# Antibody design against a Roseobacteraceae serine protease

The target was a serine protease from Roseobacteraceae, possibly a single domain of it.

Target sequence: MLNGLRAEAGLAPLSASSALEKAARRHARDMARRGFFAHSGSDGSDVMDRARRAGYRPCQIAENIAKGQRSVEEVVADWMTSPGHRRNMLNDGVRDYGMVRGDGNVWVLVLGRDGC

Starting Fv, numbered sequentially along each chain: VH: EVQLQESGPSLVKPSQTLSLTCSVTGDSFTDDDWSWIRKFPGNKLEYMGYIIDGESTYYHPSLKSRISITRDTSKNQYYLQLNSVTTEDTATYYCASHQKLVWGAGTTVTVSS VL: DIVLTQSPATLSVTPGDSVSLSCRASQSVLRFIHWYQQKSHESPRLLIKYAYILESGIPSRFSGSGSGTDFTLSINSVETEDFGMYFCQQFLPLLDTFGGGTKLEIK

Modelled complex:
Amino acid sequence: MLNGLRAEAGLAPLSASSALEKAARRHARDMARRGFFAHSGSDGSDVMDRARRAGYRPCQIAENIAKGQRSVEEVVADWMTSPGHRRNMLNDGVRDYGMVRGDGNVWVLVLGRDGC
Amino acid sequence: EVQLQESGPSLVKPSQTLSLTCSVTGDSFTDDDWSWIRKFPGNKLEYMGYIIDGESTYYHPSLKSRISITRDTSKNQYYLQLNSVTTEDTATYYCASHQKLVWGAGTTVTVSS
Amino acid sequence: DIVLTQSPATLSVTPGDSVSLSCRASQSVLRFIHWYQQKSHESPRLLIKYAYILESGIPSRFSGSGSGTDFTLSINSVETEDFGMYFCQQFLPLLDTFGGGTKLEIK
């Protein structure tokens, strides 16, 4: 779905990254277990810090978070409705992504480019 | 549950500035885009603009010269200013969340001498 | 910019009828259409997201379909609480726009 939307915008597809998925999964787990909803982790980390800890070498990074959506179609549609979240998904400077649905229906999408 | 409530004057004179406040409660002021929408007499809806986290703004081209949308994260509020109003700005004004697609109750503003 | 044309402007029906409301975009908006209901003196109520996704808490008699330029909101067996205004909204470009609305009224 994400790469379909990017293709319609004339953008290159993103590659799935195990490192970005790991960063996304850890943040989703943190939010669910500690009962918060924010880009900042419970340890004060930002998405850049979490991507580096997961073994990614980010030169660009972006994150979308959401809670309560019942499917990938719903969460992507809701992010596309939001201009800020849409800008992240349609950024032509990113190459990779990691996306998870965590406990409590917390969704995390991390988008990145390494090796600039 | 996110709740939005508009506040401000119900009557503004032509050439003055319309100033409205949107108060957000129920969740922290977070990762969402916050917008102003108005409904004219006759049921026409106009998307006026929005502000995103990081304070980038986008405005309807017909309003760009006289609109300002700002926020105060410490108060969980965001604001509309519309300069140099005319009677054609008479409308019900709504604030809304883009991601949650929740609208405020609306506030009716009449521009009249 | 993208103009949304809703038709008919007014639709008069008897409770129990099934109806379809049209929203046509001046250029492709893919599936980036929301549908709202607005009753007198109320805020718009979201019915359908992304052309076909039913919002939580909305009765299953409501459904949406379409992509590109032609979109339909369908109501199976209209109930008395369904009378009011219906709007479509597109959100593909940074400039969101609304259709002019369809008034659903009792015959």
């Amino acid at each position: 779905m994400l790469n379909g939307l990017r293709a319609e915008a004339g953008l290159a597809p993103l590659s799935a990254s195990s490192a970005l998925e790991k960063a996304a999964r850890r943040h989703a787990r943190d939010m669910a277990r500690r009962g918060f909803f924010a880009h900042s982790g419970s340890d004060g980390s930002d998405v850049m810090d979490r991507a580096r800890r997961a073994g990614y070498r980010p030169c660009q990074i972006a994150e979308n978070i959401a809670k309560g959506q019942r499917s990938v179609e719903e969460v992507v549609a809701d992010w596309m409705t939001s201009p800020g979240h849409r800008r992240n998904m349609l950024n032509d400077g990113v190459r990779d992504y990691g996306m998870v649905r965590g406990d409590g229906n917390v969704w995390v999408l991390v988008l990145g480019r390494d090796g600039c | 549950e996110v709740q939005l409530q508009e506040s401000g004057p119900s009557l503004v004179k032509p050439s003055q500035t319309l100033s409205l406040t949107c108060s957000v409660t129920g969740d922290s002021f977070t990762d969402d885009d916050w917008s102003w929408i108005r409904k004219f007499p006759g049921n026409k809806l106009e998307y006026m603009g929005y502000i995103i986290d990081g304070e980038s703004t986008y405005y309807h081209p017909s309003l760009k010269s006289r609109i300002s949308i700002t926020r105060d994260t410490s108060k969980n509020q965001y604001y509309l200013q519309l300069n140099s109003v005319t009677t054609e700005d008479t409308a019900t004004y709504y604030c809304a969340s883009h991601q949650k697609l929740v609208w405020g109750a609306g506030t009716t503003v009449t521009v009249s001498s | 910019d993208i103009v949304l044309t809703q038709s008919p402007a007014t639709l008069s029906v008897t409770p129990g009828d099934s109806v379809s409301l049209s929203c046509r975009a001046s250029q492709s908006v893919l599936r980036f259409i929301h549908w709202y209901q607005q009753k007198s003196h109320e805020s718009p109520r979201l019915l359908i997201k992304y052309a076909y996704i039913l919002e939580s808490g909305i009765p299953s008699r409501f459904s949406g379909s379409g992509s590109g330029t032609d979109f339909t909101l369908s109501i199976n067996s209209v109930e008395t609480e369904d009378f009011g205004m219906y709007f479509c909204q597109q959100f593909l470009p940074l400039l969101d726009t609304f259709g002019g609305g369809t008034k659903l009224e009792i015959k």

All structures and binding changes here were predicted by computer, not measured at the bench.

## Trial 1: leucine in place of VH Tyr50, phenylalanine in place of VL Leu54, glycine in place of VL Leu94

Together these changes were predicted to weaken binding greatly, and the antibody could not be placed reliably. VH Tyr50 in CDR-H2 had rested against target Pro83, while VL Leu94 only grazed target Arg86 and VL Leu54 had no consistent partner. The starting sequence remained the working design.

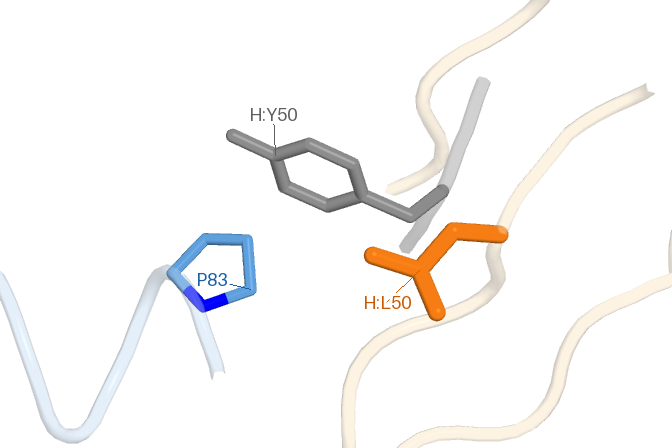
Leucine in place of VH Tyr50 near target Pro83, with the old side chain gray, the new one orange and target residues blue. In every panel, a dashed line is a polar contact in that particular model; the text counts only contacts that most of the models share.

## Trial 2: threonine in place of VH Asp31

This CDR-H1 change was predicted to be harmless, but brought no gain and was not kept. Threonine retained the contact with target Ile65 while losing aspartate's hydrogen bonds to target His39 and His85. Those bonds seemed dispensable, perhaps offset by a new one from VH His98 to the target Thr81 backbone.

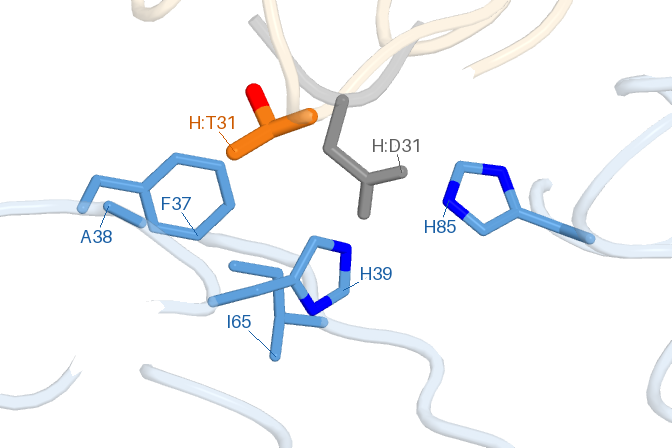
Threonine in place of VH Asp31, with target His39, Ile65 and His85.

## Trial 3: tryptophan in place of VL Leu30

The variant badly underperformed the working design in silico and was dropped. The CDR-L1 leucine had lain against target Glu8. With tryptophan the binding mode became uncertain, possibly because the large ring did not fit beside that helix.

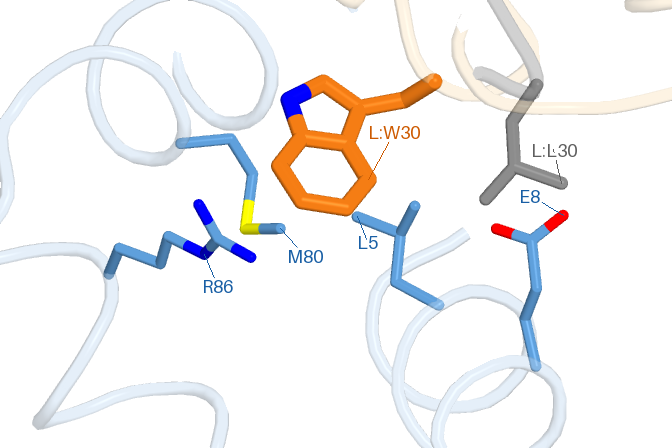
Tryptophan in place of VL Leu30, with target Leu5, Glu8 and Met80.

## Trial 4: glutamate in place of VH Asp33

A large loss of affinity was expected, so aspartate stayed. From CDR-H1 it hydrogen-bonded to target Ser82 and the Gly84 backbone and touched Pro83, a natural fit for a short carboxylate at the start of a helix. Glutamate kept the charge but gave no dependable complex, suggesting that reach mattered.

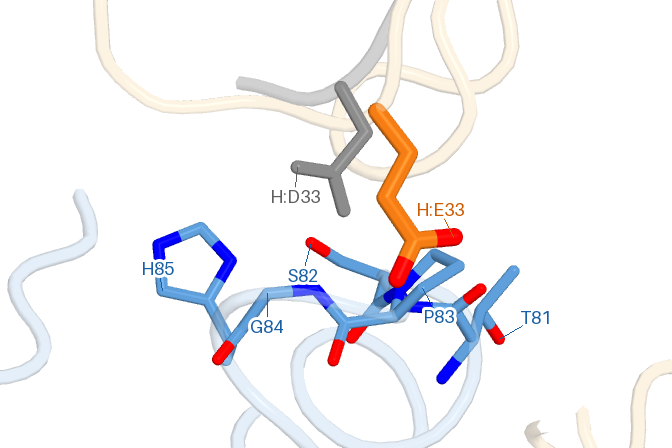
Glutamate in place of VH Asp33, overlaid on the earlier pose with target Ser82, Pro83 and Gly84.

## Trial 5: glutamate in place of VH Asp33, leucine in place of VH Ile52, alanine in place of VL Phe91

This was expected to be a far weaker binder and was discarded, its pose unresolved. VL Phe91 in CDR-L3 had covered target Met80 and Thr81, which alanine could hardly do, and VH Ile52 had brushed target Gly84. Since the glutamate was damaging alone, the other changes could not be judged.

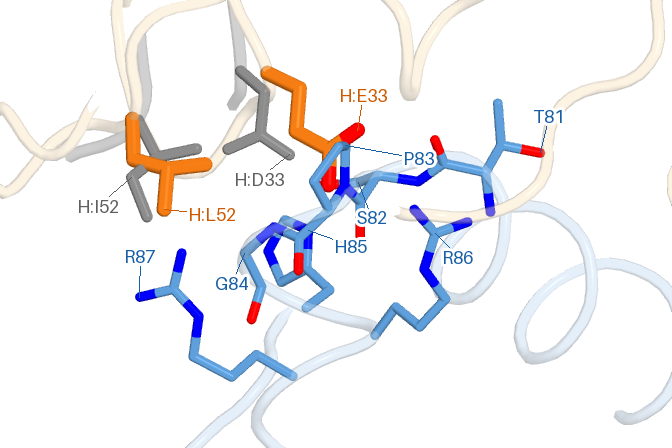
Glutamate and leucine in place of VH Asp33 and Ile52, overlaid on the earlier pose with target Ser82, Pro83 and Gly84.

## Trial 6: valine in place of VL Ile53

Valine was predicted to be harmful and was not adopted. The CDR-L2 isoleucine had leaned on target Glu73 and Glu74. A side chain one carbon smaller may have covered them less well, though the modelled complex was too uncertain to tell.

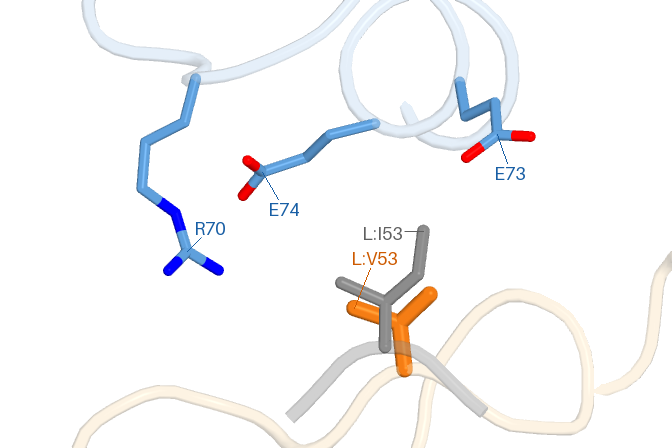
Valine in place of VL Ile53, with target Glu73 and Glu74.

## Trial 7: leucine in place of VH Asp33

Predicted binding weakened sharply, leaving the working design unchanged. No trustworthy pose emerged. Leucine resembles aspartate in shape, but its side chain cannot hydrogen-bond to target Ser82 or Gly84, so shape alone was apparently insufficient.

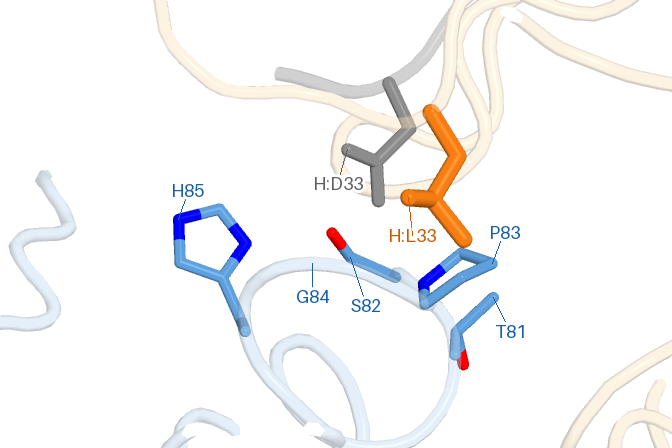
Leucine in place of VH Asp33, overlaid on the earlier pose with target Ser82, Pro83 and Gly84.

## Trial 8: asparagine in place of VH Thr30, serine in place of VH Asp33, leucine in place of VL Phe32

These changes were expected to reduce affinity severely, and none was kept. The variant, which found no settled position, lacked both the VH Asp33 carboxylate and the VL Phe32 ring that had met target Leu5 and Met80. Either loss could have mattered. VH Thr30 had only skimmed target Phe37.

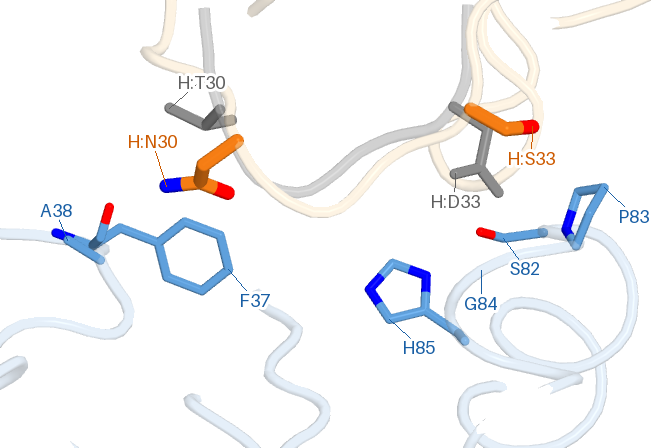
Asparagine and serine in place of VH Thr30 and Asp33, overlaid on the earlier pose with target Phe37, Ser82 and Gly84.

## Trial 9: valine in place of VH Asp31, asparagine in place of VL Leu30, leucine in place of VL Ile53

The combination was predicted to strengthen binding and became the working design. VH Val31 gave up target His39 but nestled against Phe37 and Ile65, suitable partners for a nonpolar side chain, and bonded to His85 through its backbone. VL Asn30 hydrogen-bonded to target Glu8, which leucine had merely touched. VL Leu53 kept target Glu73 but not Glu74.

Elsewhere, VH Asp27 reached target Phe37, VH Lys100 bonded to the target Lys67 backbone, and VL Tyr52 bonded to target Glu73. No single change could be credited.

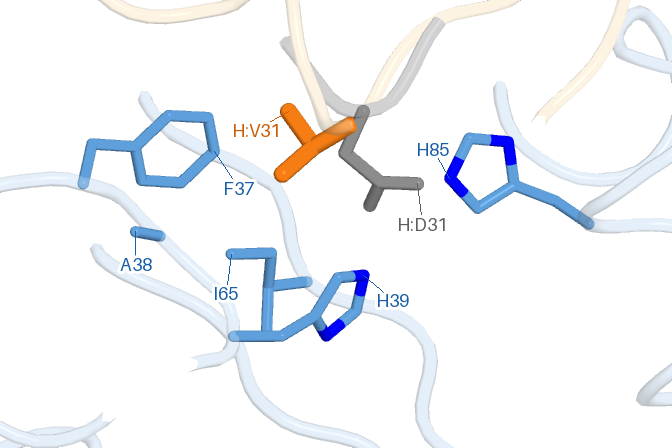
Valine in place of VH Asp31, with target Phe37, His39, Ile65 and His85.

## Trial 10: aspartate in place of VH Val31, serine in place of VH Gln99, arginine in place of VH Lys100

This variant underperformed the working design in silico and was set aside. VH Asp31 touched target His39 instead of Phe37 and Ile65. In CDR-H3, the shorter VH Ser99 lost glutamine's contact with target Asp78 and its hydrogen bond to His85, while VH Arg100 lost the bond to target Lys67. Any of these losses may have contributed.

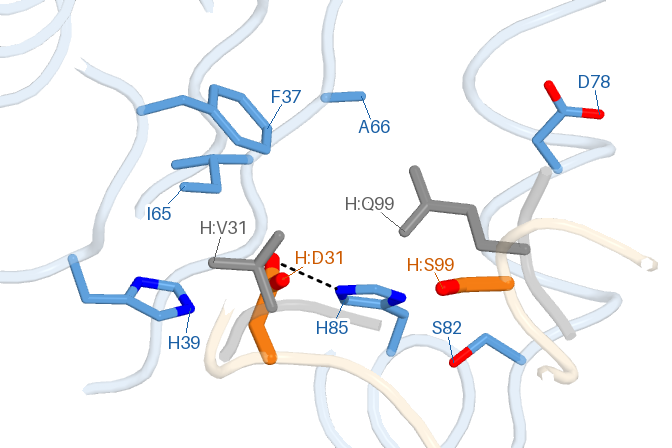
Aspartate and serine in place of VH Val31 and Gln99, with target Phe37, His39, Ile65, Asp78 and His85.

## Trial 11: histidine in place of VH Leu101, threonine in place of VL Pro93, aspartate in place of VL Leu94

Affinity was expected to improve, and all three changes joined the working design. VH His101 in CDR-H3 kept leucine's contact with target Thr81 and added a hydrogen bond to Asp78. VL Asp94 in CDR-L3 formed salt bridges with target Arg86 and Arg87, whereas VL Thr93, like proline, only grazed Arg86.

VH Tyr50 also gained a hydrogen bond to target Arg87, as did VH Gln99 to target Trp79. Better polar pairing plausibly helped, but the changes were not tested separately.

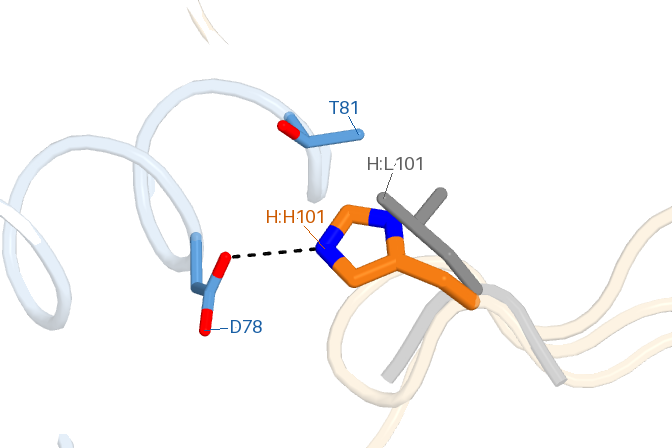
Histidine in place of VH Leu101, with target Asp78 and Thr81.

## Trial 12: glycine in place of VH Tyr50

Glycine was predicted to be very harmful, so tyrosine remained. Removing the side chain erased its contact with target Pro83 and its hydrogen bond to Arg87. VH His98 also left Pro83, and VH Asp27 left target Phe37 and Lys67, suggesting that the ring helped seat the whole heavy chain.

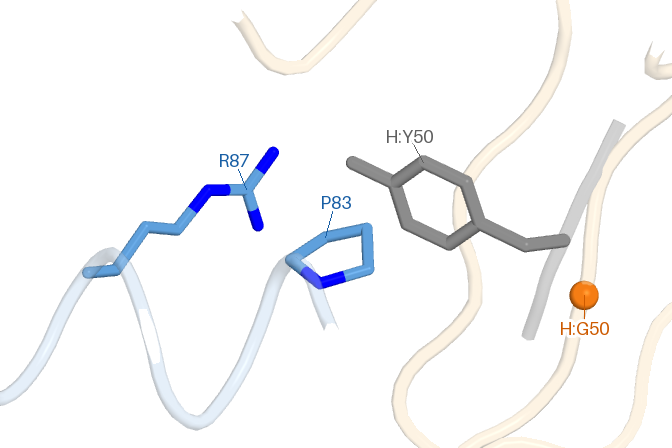
Glycine in place of VH Tyr50, with target Pro83 and Arg87.

## Trial 13: tyrosine in place of VL Phe32

The variant outperformed the working design in silico and replaced it. Tyrosine sat against target Leu5 and Met80 just as phenylalanine had. At target Arg86, a backbone hydrogen bond from VL Leu92 appeared while the VL Asp94 salt bridge disappeared. The contacts did not clearly explain the gain.

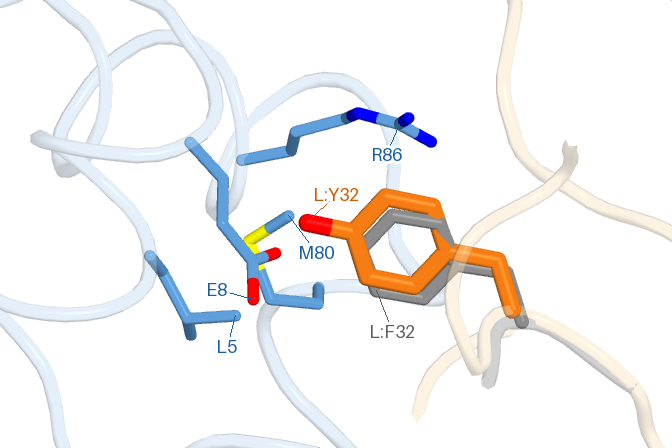
Tyrosine in place of VL Phe32, with target Leu5, Met80 and Arg86.

## Trial 14: leucine in place of VH Ile52, tyrosine in place of VL Asn30, tyrosine in place of VL Phe91

A much weaker binder was expected, and the changes were dropped. VH Leu52 shifted from target Gly84 to Pro83. VL Tyr30 pressed against target Glu8, which asparagine by then only brushed, and VL Tyr91 kept phenylalanine's contacts. VL Leu92 lost its bond to target Arg86, though VL Asp94 regained its salt bridge. These modest shifts left the large drop unexplained.

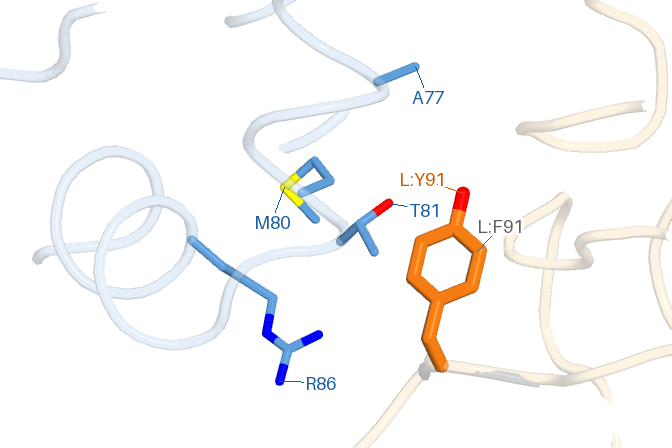
Tyrosine in place of VL Phe91, with target Met80, Thr81 and Arg86.

## Trial 15: glycine in place of VH Gln99

This change was predicted to weaken binding greatly and was not kept. Glutamine had lain against target Trp79, hydrogen-bonding to it and to the Ile65 backbone. Glycine only skimmed target Ser82, and VH Asp27 and Val31 both lost target Phe37. The long polar side chain probably anchored CDR-H3.

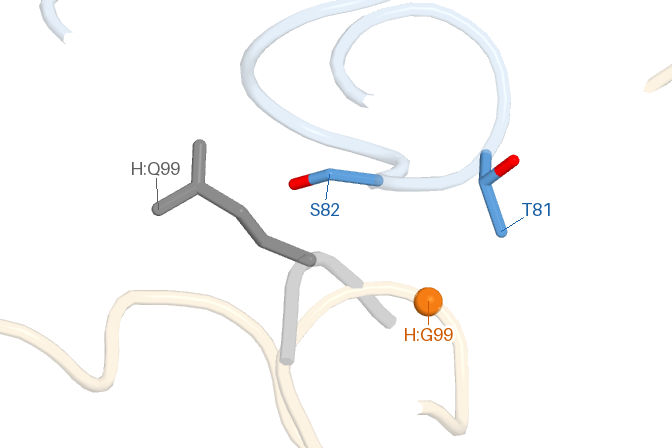
Glycine in place of VH Gln99, with the old binder overlaid on the new pose beside target Thr81 and Ser82.

## The final design and what this target wants

The best design came from trial 13 and was expected to bind far more strongly than the start, with a confidently modelled interface. It carried VH Val31 and His101, and VL Asn30, Tyr32, Leu53, Thr93 and Asp94.

Final sequence: VH: EVQLQESGPSLVKPSQTLSLTCSVTGDSFTVDDWSWIRKFPGNKLEYMGYIIDGESTYYHPSLKSRISITRDTSKNQYYLQLNSVTTEDTATYYCASHQKHVWGAGTTVTVSS VL: DIVLTQSPATLSVTPGDSVSLSCRASQSVNRYIHWYQQKSHESPRLLIKYAYLLESGIPSRFSGSGSGTDFTLSINSVETEDFGMYFCQQFLTDLDTFGGGTKLEIK

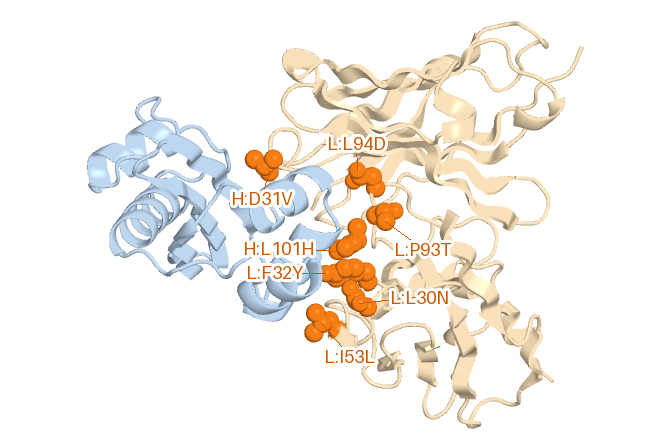
The final complex, with the target pale blue, the antibody pale orange and side chains differing from the start as orange spheres.

The predictions favored a grip centred on the target's Asp78 to Arg87 stretch. Single changes supported a short carboxylate at VH 33 for target Ser82 and Gly84, tyrosine at VH 50 for target Pro83 and Arg87, glutamine at VH 99 for target Trp79, and tyrosine at VL 32 for target Leu5 and Met80. VL Phe91 also covered target Met80 and Thr81, but was never changed alone.

Supported only in combination were a small nonpolar residue at VH 31 for target Phe37 and Ile65, a hydrogen-bond donor at VH 101 for target Asp78, leucine at VL 53 for target Glu73, asparagine at VL 30 and aspartate at VL 94, although the last two made no firm contact in the final model.

The predictions argued against lengthening VH Asp33 or making it nonpolar, stripping the side chains from VH Tyr50 or Gln99, shrinking VL 53 to valine, and putting a bulky aromatic at VL 30.